A tryptophan on a helix of the target, an alpha/beta hydrolase, offered a broad aromatic face at a site otherwise built largely from loops. An 82-residue helical minibinder was varied against this site. All structures and outcomes described here were computed, and none was measured.

Target: MIKQKLKIEGIPAILWGGESDKILIAIHGNMSNKADDVIVIFAEEATAQGYQVISFDLPEHGDRKEETYVCKVQNCVHDLDIIMRYTQKQWHEISIFACSMGAYFSLLAYHHLPLKQCLFLSPVLDMERIIKNMMTWFSVSEDRLKVEKEISTPIGRTLYWDYYCYVKSHPIDTWNKPTAILYGSEDDLCEYDVISTFASRFHCQLKVMERGKHYFHTKEQLQFYRQWLKEHLTAK

Starting binder: DRLMRQRRAQMIGALQFALEKMKKKIKTAGGGHRRRLRAASRRTAKMLALLQRRGDRVTEDELEEAMKIFKAAIKVRNAPDD

In silico complex, binder last:
């Protein structure tokens, strides 16, 4: 498979596949990167169907761990906008794949755009609930977060006041793109009621892997994921 | 597996946090609440030791059980005082 490393306004990226007029932007999730197993499998299936794929590292991930540019929603949306402008100059048909928190950032950055299709793996669709759960778990009140502005947690995730405020002031009200979702029935980060409500509201195709989890990483989970990709990437 | 190592480290940190918070709460809790905190602390300490012992051999089921134990411990710790 053809694979070209590049930087897009300083963002480390990989362009996968031979020349095509169809591009998929691949946006990884937490604890992942532009060349993680989920992204490689996606690139293999998409390029086999005549797409090019562009994947890139979110702040603090992959080749960006030495940077001071933190993984906050504002920075991630800014970077997604940079990647979109780059792809709009060079490709006619633009689609996306997004995993976990990457899906959330794409909802914010791309809701106004005429994307051909969207594929979401274990998407974060209610970031406010996730932040509030972490605040509860680690005994962080809203007043404390407001005063301290940023609070480290024992799991290596930082709670930011401005992230929390941004999430609260930017509800997901518009999403009119053809969207398919793969969700594990035992996902303990993203609750089923959130996923099913979003899929119903925005007319998404929802596939549930029984006993699947948030992270697709075992042989069985990755085989299910690859089959799901084949079903949606060949439906043209 | 890099993902499994990261998840193990996250759960170790979370269980250590819960254990410390419950140990502090036990000093001021009374009656049934203190008993529930002691029980949750024992389960939390047992899971923490298991994860530390597993290293790279940690399984998905073990990480899922650790999350359940963590959430239960936090719920007991956050219960109203007597």
């Amino acid at each position: 498979m053809i694979k070209q490393k590049l930087k897009i306004e300083g963002i480390p990226a990989i362009l996968w596949g031979g020349e095509s007029d169809k591009i998929l932007i691949a946006i990884h999730g937490n604890m992942s990167n532009k060349a993680d197993d989920v992204i490689v499998i996606f690139a293999e299936e998409a390029t086999a169907q005549g797409y090019q794929v562009i994947s890139f590292d979110l702040p603090e991930h992959g080749d960006r761990k030495e940077e001071t540019y933190v993984c906050k929603v504002q920075n991630c949306v800014h970077d997604l906008d940079i990647i979109m402008r780059y792809t709009q100059k060079q490709w006619h048909e633009i689609s996306i794949f997004a995993c976990s928190m990457g899906a959330y950032f794409s909802l914010l950055a791309y809701h106004h755009l005429p994307l051909k299709q969207c594929l979401f793996l274990s998407p974060v669709l209610d970031m406010e609930r996730i932040i509030k759960n972490m605040m509860t778990w680690f005994s962080v009140s809203e007043d404390r977060l407001k005063v301290e502005k940023e609070i480290s947690t024992p799991i290596g995730r930082t709670l930011y006041w401005d992230y929390y405020c941004y999430v609260k002031s930017h509800p997901i009200d518009t999403w009119n793109k053809p969207t398919a979702i793969l969700y594990g029935s035992e996902d303990d980060l993203c609750e089923y009621d959130v996923i099913s409500t979003f899929a119903s509201r925005f007319h998404c195709q929802l596939k549930v892997m029984e006993r699947g989890k948030h992270y697709f990483h075992t042989k069985e989970q990755l085989q299910f994921y690859r089959q799901w990709l084949k079903e949606h990437l060949t439906a043209k | 597996d890099r993902l499994m190592r990261q998840r193990r480290a996250q759960m170790i940190g979370a269980l250590q946090f819960a254990l410390e918070k419950m140990k502090k709460k036990i000093k001021t809790a009374g009656g049934g609440h203190r008993r529930r905190l002691r029980a949750a602390s024992r389960r939390t300490a047992k899971m923490l030791a298991l994860l530390q012992r597993r290293g790279d051999r940690v399984t998905e089921d073990e990480l899922e059980e650790a999350m359940k134990i963590f959430k239960a411990a936090i719920k007991v710790r956050n219960a109203p005082d007597d």

Each variant was made from the incumbent, the best binder so far, which stayed in place unless bettered.

## Variant 1

Arginine went in place of Glu60 and alanine in place of Glu64. Both glutamates had contacted target Lys213, and Glu60 also hydrogen-bonded to target His217. The pair was expected to reduce affinity sharply. No reliable pose emerged; losing two acids while adding positive charge near a lysine may have been unfavorable.

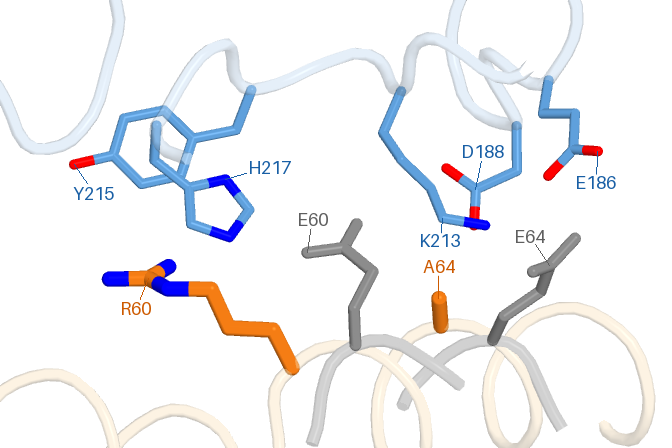
Arginine and alanine (orange) in place of Glu60 and Glu64 (gray), with target Glu186, Lys213 and His217 (blue). These views use one predicted model apiece and draw its polar contacts as dashes; the discussion ignores those that don't recur across predictions.

## Variant 2

Alanine in place of Leu3 and aspartate in place of Arg7 altered two contacts with target Tyr215 and His217; Leu3 had also touched target Met31. This was predicted to be strongly deleterious. The binder could not be placed confidently, perhaps because shorter side chains left that surface uncovered.

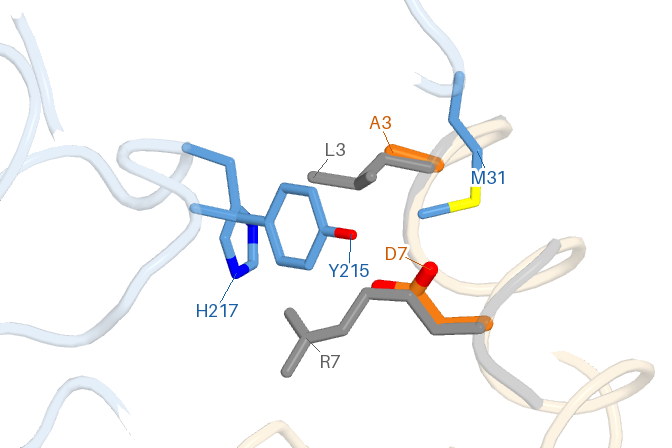
Alanine and aspartate in place of Leu3 and Arg7, overlaid on the earlier pose beside target Met31, Tyr215 and His217.

## Variant 3

Tryptophan went in place of Leu3, against target Met31, Tyr215 and His217, and phenylalanine in place of Met47, which lacked stable target contacts. Expected to enhance affinity, this became the incumbent. Trp3 kept the same partners, plausibly covering them more fully, while Phe47 gained none. Binder Asp1 also reached target His217, and Arg7 formed a salt bridge with target Asp188. Neither change was tested alone.

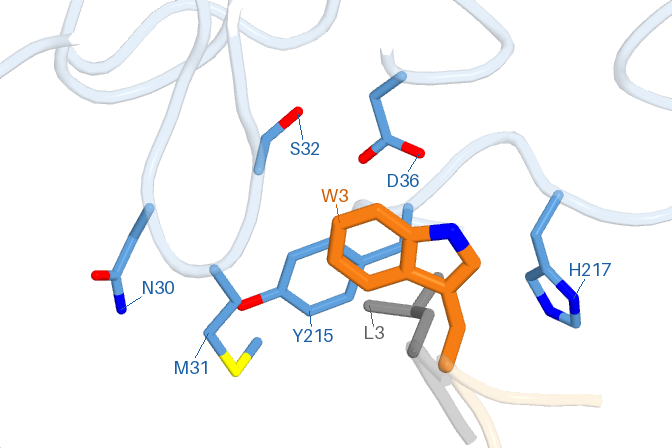
Tryptophan in place of Leu3, with target Met31, Tyr215 and His217.

## Variant 4

Valine went in place of Phe70, which lay against target Trp137 and Phe138, and alanine in place of Asn78, which grazed target Thr136 and Ser139. The changes were predicted to destabilize the complex greatly. Neither new residue held a contact, suggesting that valine was too short to reach the aromatic pair.

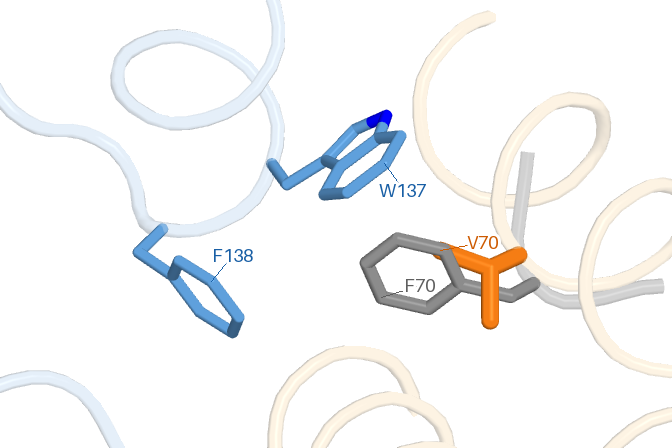
Valine in place of Phe70, with target Trp137 and Phe138.

## Variant 5

Serine in place of Met4 accompanied valine in place of Gly13. The methionine had rested on target His217, and the glycine brushed target Pro154. Together they were expected to hurt badly. The pose was uncertain, leaving lost packing or new crowding as possible causes.

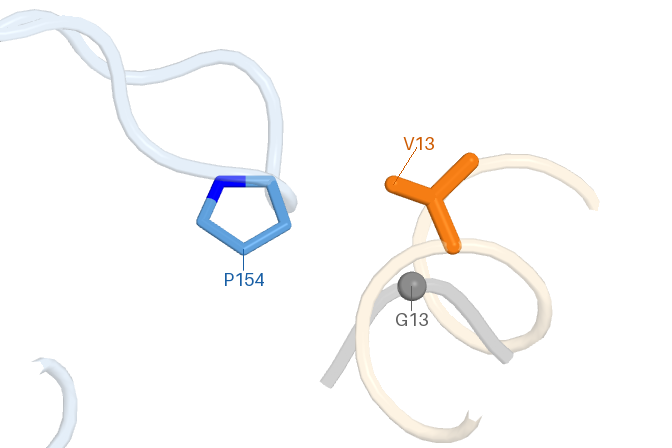
Valine in place of Gly13, with target Pro154.

## Variant 6

Valine went in place of Trp3, which covered target Met31, Tyr215 and His217, and tyrosine in place of Gln10, which touched target Ile155. This was expected to reduce affinity substantially. No dependable pose resulted; valine may have been too small, or tyrosine too bulky.

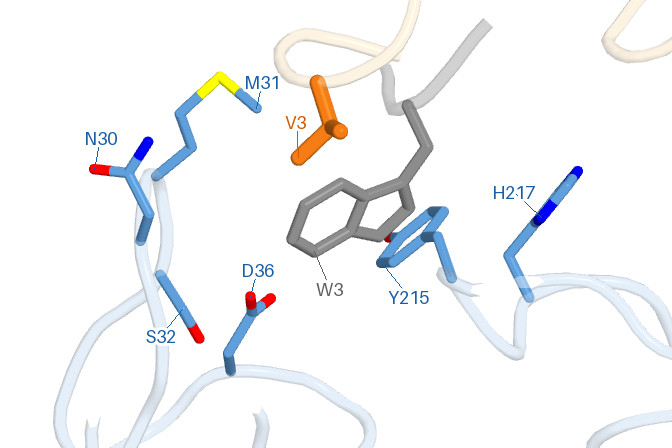
Valine in place of Trp3, with target Met31, Tyr215 and His217.

## Variant 7

Proline in place of Glu60 and serine in place of Glu64 replaced two partners of target Lys213. The result was predicted to be neutral. Pro60 made only glancing contact, but Ser64 hydrogen-bonded to that lysine and binder Asp61 paired with its charge, which probably compensated.

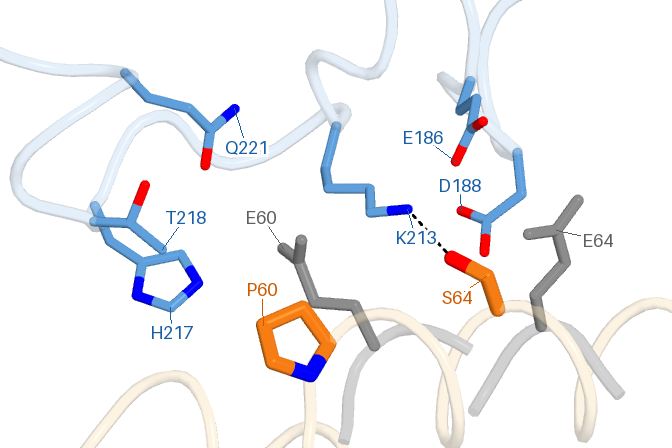
Proline and serine in place of Glu60 and Glu64, with target Lys213, His217 and Thr218.

## Variant 8

Phenylalanine went in place of Glu64, near target Lys213 and Glu186, and histidine in place of Lys71, on target Trp137. Affinity was expected to stay about level. Phe64 packed against target Glu186, Asp188 and Lys213, and His71 retained the tryptophan contact. New salt bridges from binder Asp61 may have offset the one lost.

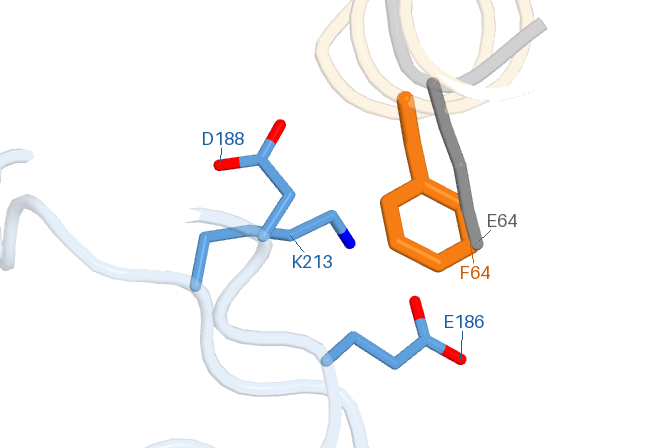
Phenylalanine in place of Glu64, with target Glu186, Asp188 and Lys213.

## Variant 9

This variant put proline in place of Arg2, glutamine in place of Met4 and lysine in place of Glu60. Arg2 had bonded to the target's Met31 backbone and Asp36; the others touched target His217. The combination was predicted to be highly deleterious. The binder shifted, with Lys60 meeting target Tyr215 and His217 while Pro2 and Gln4 disengaged, suggesting a loosened first helix.

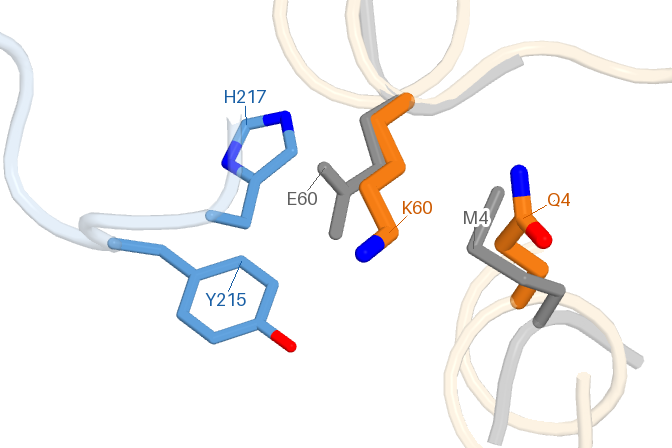
Lysine and glutamine in place of Glu60 and Met4, near target Tyr215 and His217, with the old binder overlaid on the new pose.

## Variant 10

Histidine in place of Arg2, aspartate in place of Met4 and valine in place of Lys71 altered contacts with target Met31, Asp36, His217 and Trp137. They were predicted to destabilize the complex severely. Without a trustworthy pose, loss of the arginine's salt bridge was only one candidate cause.

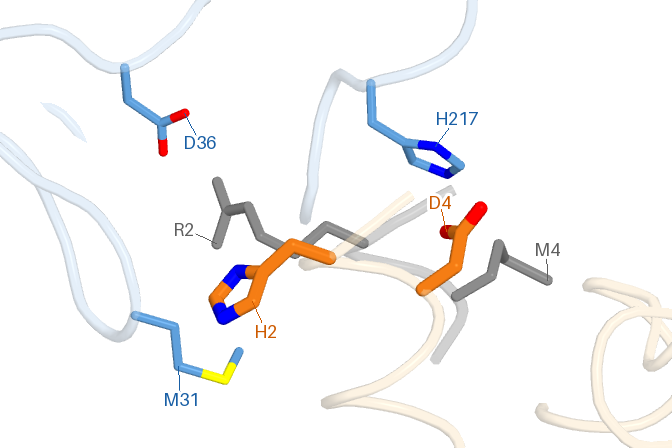
Histidine and aspartate in place of Arg2 and Met4, overlaid on the earlier pose beside target Met31, Asp36 and His217.

## Variant 11

Leucine went in place of Arg7, serine in place of Glu64 and lysine in place of Met67. Arg7 had engaged target Asp188 and Tyr215, Glu64 paired with target Lys213, and Met67 had no consistent partner. The trio was predicted to be beneficial and became the incumbent. Leu7 kept the tyrosine contact, Ser64 hydrogen-bonded to target Lys213, and Lys67 took over the bridge to target Asp188. Removing an acid near target Glu186 may have contributed, although that had brought no net gain in earlier combinations.

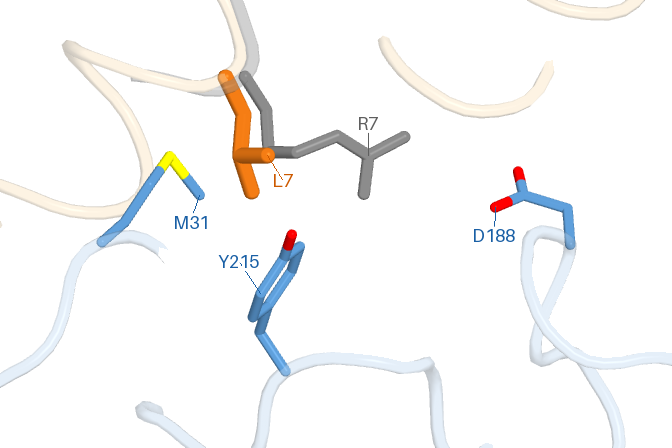
Leucine in place of Arg7, with target Met31, Asp188 and Tyr215.

## Variant 12

Methionine returned in place of Lys67, the partner of target Asp188, with valine in place of Ile74; both old residues had touched target Trp137. This was expected to help, and both changes were carried forward. Met67 lay against the aspartate, so the salt bridge appeared dispensable. Val74 stayed on the tryptophan, and its smaller size may have let binder Arg77 form its new hydrogen bonds to the target's Thr136 backbone and Ser139.

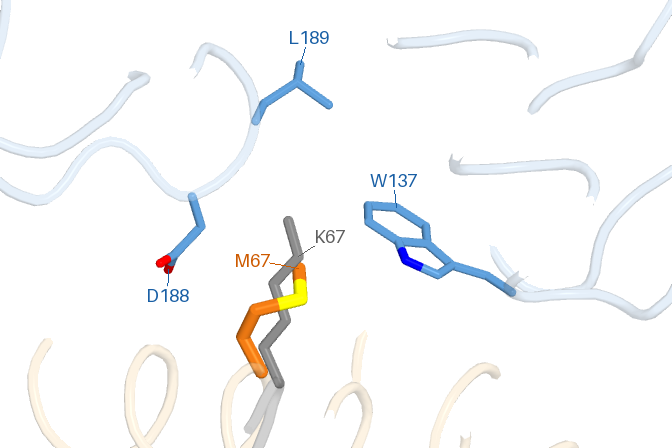
Methionine in place of Lys67, with target Trp137, Asp188 and Leu189.

## Variant 13

Aspartate went in place of Ala14, which skimmed target Phe138, Pro154 and Ile155, and leucine in place of Val74, on target Trp137. The pair was expected to reduce affinity steeply. No convincing pose formed, possibly because burying a charge among nonpolar groups is costly.

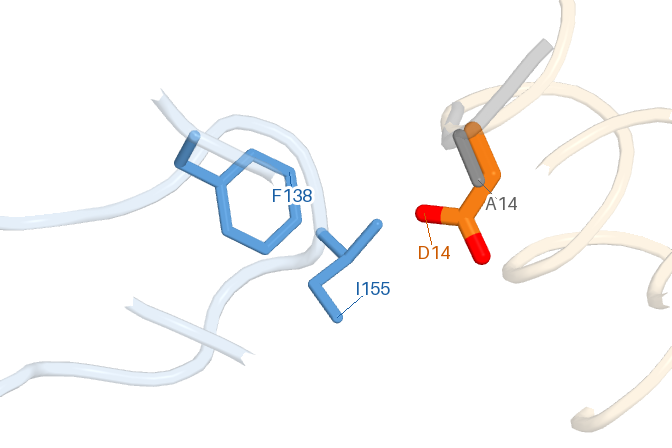
Aspartate in place of Ala14, with target Phe138 and Ile155.

## Variant 14

Glutamate in place of Arg2, the partner of target Asp36, came with phenylalanine in place of both Ala14 and Val74, near target Phe138 and Trp137 respectively. This was predicted to be very deleterious. Both new rings found contacts, but Glu2 held none and binder Phe70 lost target Phe138. Charge repulsion and crowding were plausible causes.

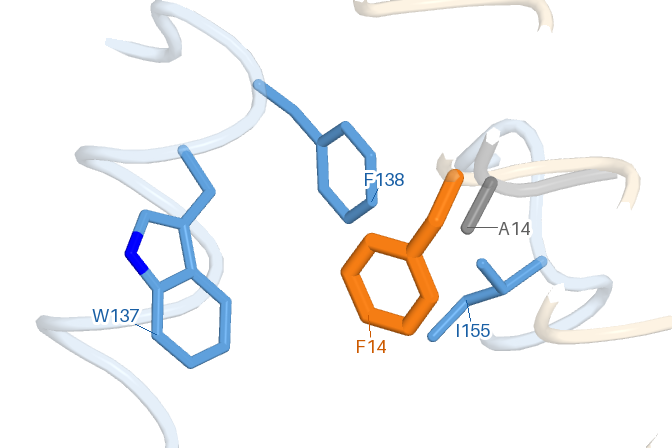
Phenylalanine in place of Ala14, with target Trp137, Phe138 and Ile155.

## Variant 15

Leucine went in place of Ala14, beside target Phe138, and alanine in place of Glu60, which hydrogen-bonded to target His217 and Gln221. The changes were expected to hurt greatly. Ala60 lost those bonds, while Leu14 met target Phe138 and Ile155. Binder Phe70 again lost that phenylalanine, suggesting that bulk at position 14 displaced it.

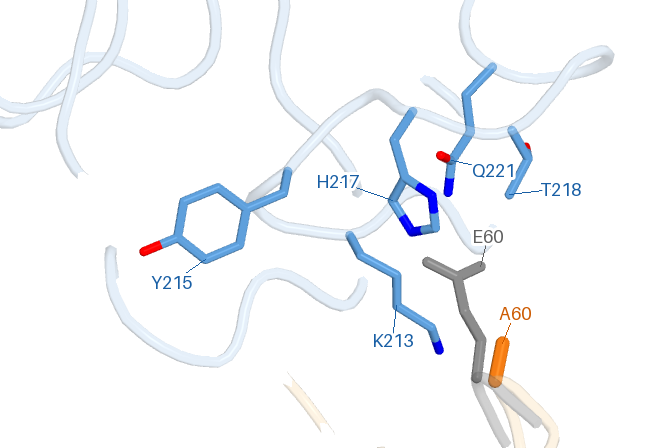
Alanine in place of Glu60, with target Lys213, His217 and Gln221.

## Variant 16

Glutamate went in place of Phe17, which rested on target Phe138 and Pro154, with tyrosine in place of Glu60 and leucine in place of Met67, partners of target His217 and Asp188 respectively. The set was predicted to destabilize the complex markedly. Tyr60 met target Tyr215 and His217, but the binder moved, Glu17 disengaged and binder Arg2 lost its bonds. Stripping a ring from the nonpolar patch probably contributed.

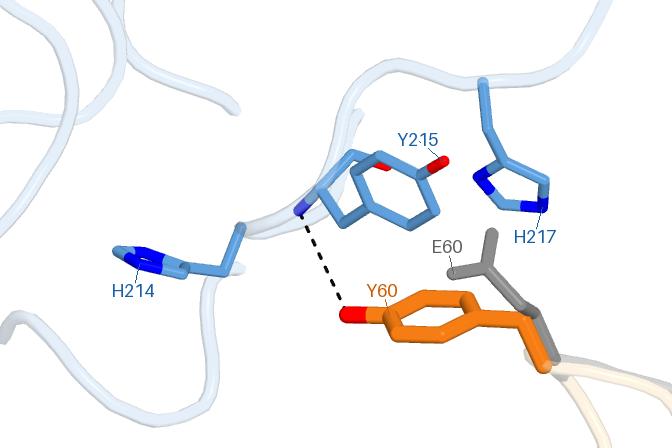
Tyrosine in place of Glu60, near target His214, Tyr215 and His217, with the old binder overlaid on the new pose.

## Variant 17

Tyrosine in place of Glu60, the partner of target His217 and Gln221, accompanied histidine in place of Asn78, which grazed target Thr136. This was expected to reduce affinity. Tyr60 preserved both hydrogen bonds and His78 bonded to the threonine's backbone, which binder Arg77 released. These contacts did not clearly explain the decline.

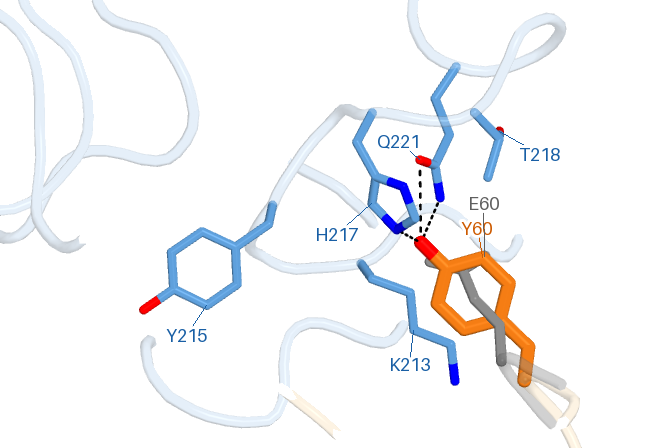
Tyrosine in place of Glu60, with target Lys213, His217 and Gln221.

## Variant 18

Leucine went in place of Trp3 and aspartate in place of Glu60, both neighbors of target His217. The outcome was predicted to be neutral. Asp60 kept the glutamate's hydrogen bonds. Leu3 no longer reached target Met31, but binder Leu7 did, perhaps making the larger ring unnecessary.

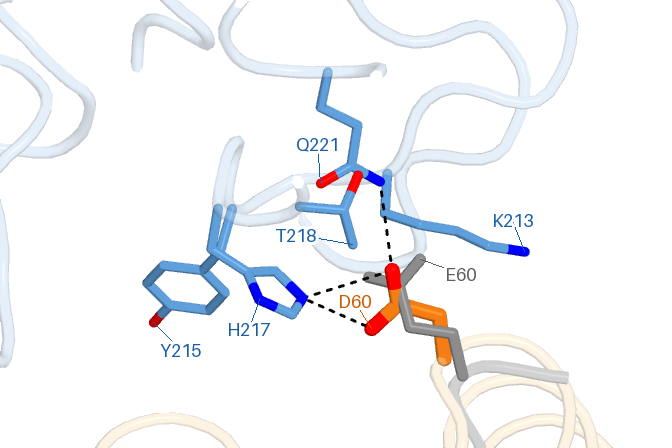
Aspartate in place of Glu60, with target Lys213, His217 and Gln221.

## What the predictions favored

Variant 12 was the best overall, with predicted binding far better than the start. It carried Trp3, Leu7, Phe47, Ser64 and Val74.

Final binder: DRWMRQLRAQMIGALQFALEKMKKKIKTAGGGHRRRLRAASRRTAKFLALLQRRGDRVTEDELSEAMKIFKAAVKVRNAPDD

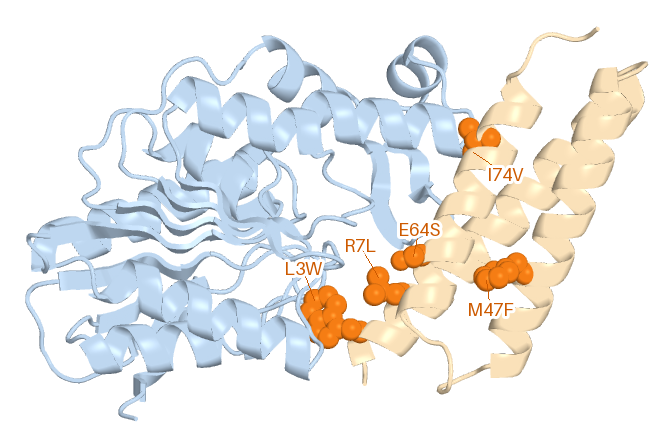
The final complex, with the target pale blue, the binder pale orange and side chains differing from the start as orange spheres.

Because changes came in groups, preferences at single positions remained inferences. The predictions favored nonpolar cover on two target patches. Target Met31, Tyr215 and His217 took tryptophan or leucine at binder position 3, methionine at 4 and leucine at 7, flanked by Arg2 pairing with target Asp36. Target Trp137 and Phe138 took binder Phe17, Phe70 and a compact Val74, with Arg77 hydrogen-bonding alongside. Near target Lys213, an acid at binder position 60 and serine at 64 suited the site, though alternatives were tolerated.

The predictions disfavored combinations that removed binder Arg2, Met4 or either interface phenylalanine, shrank position 3 below leucine, put bulk or charge at 14, or placed a positive charge or tyrosine at 60.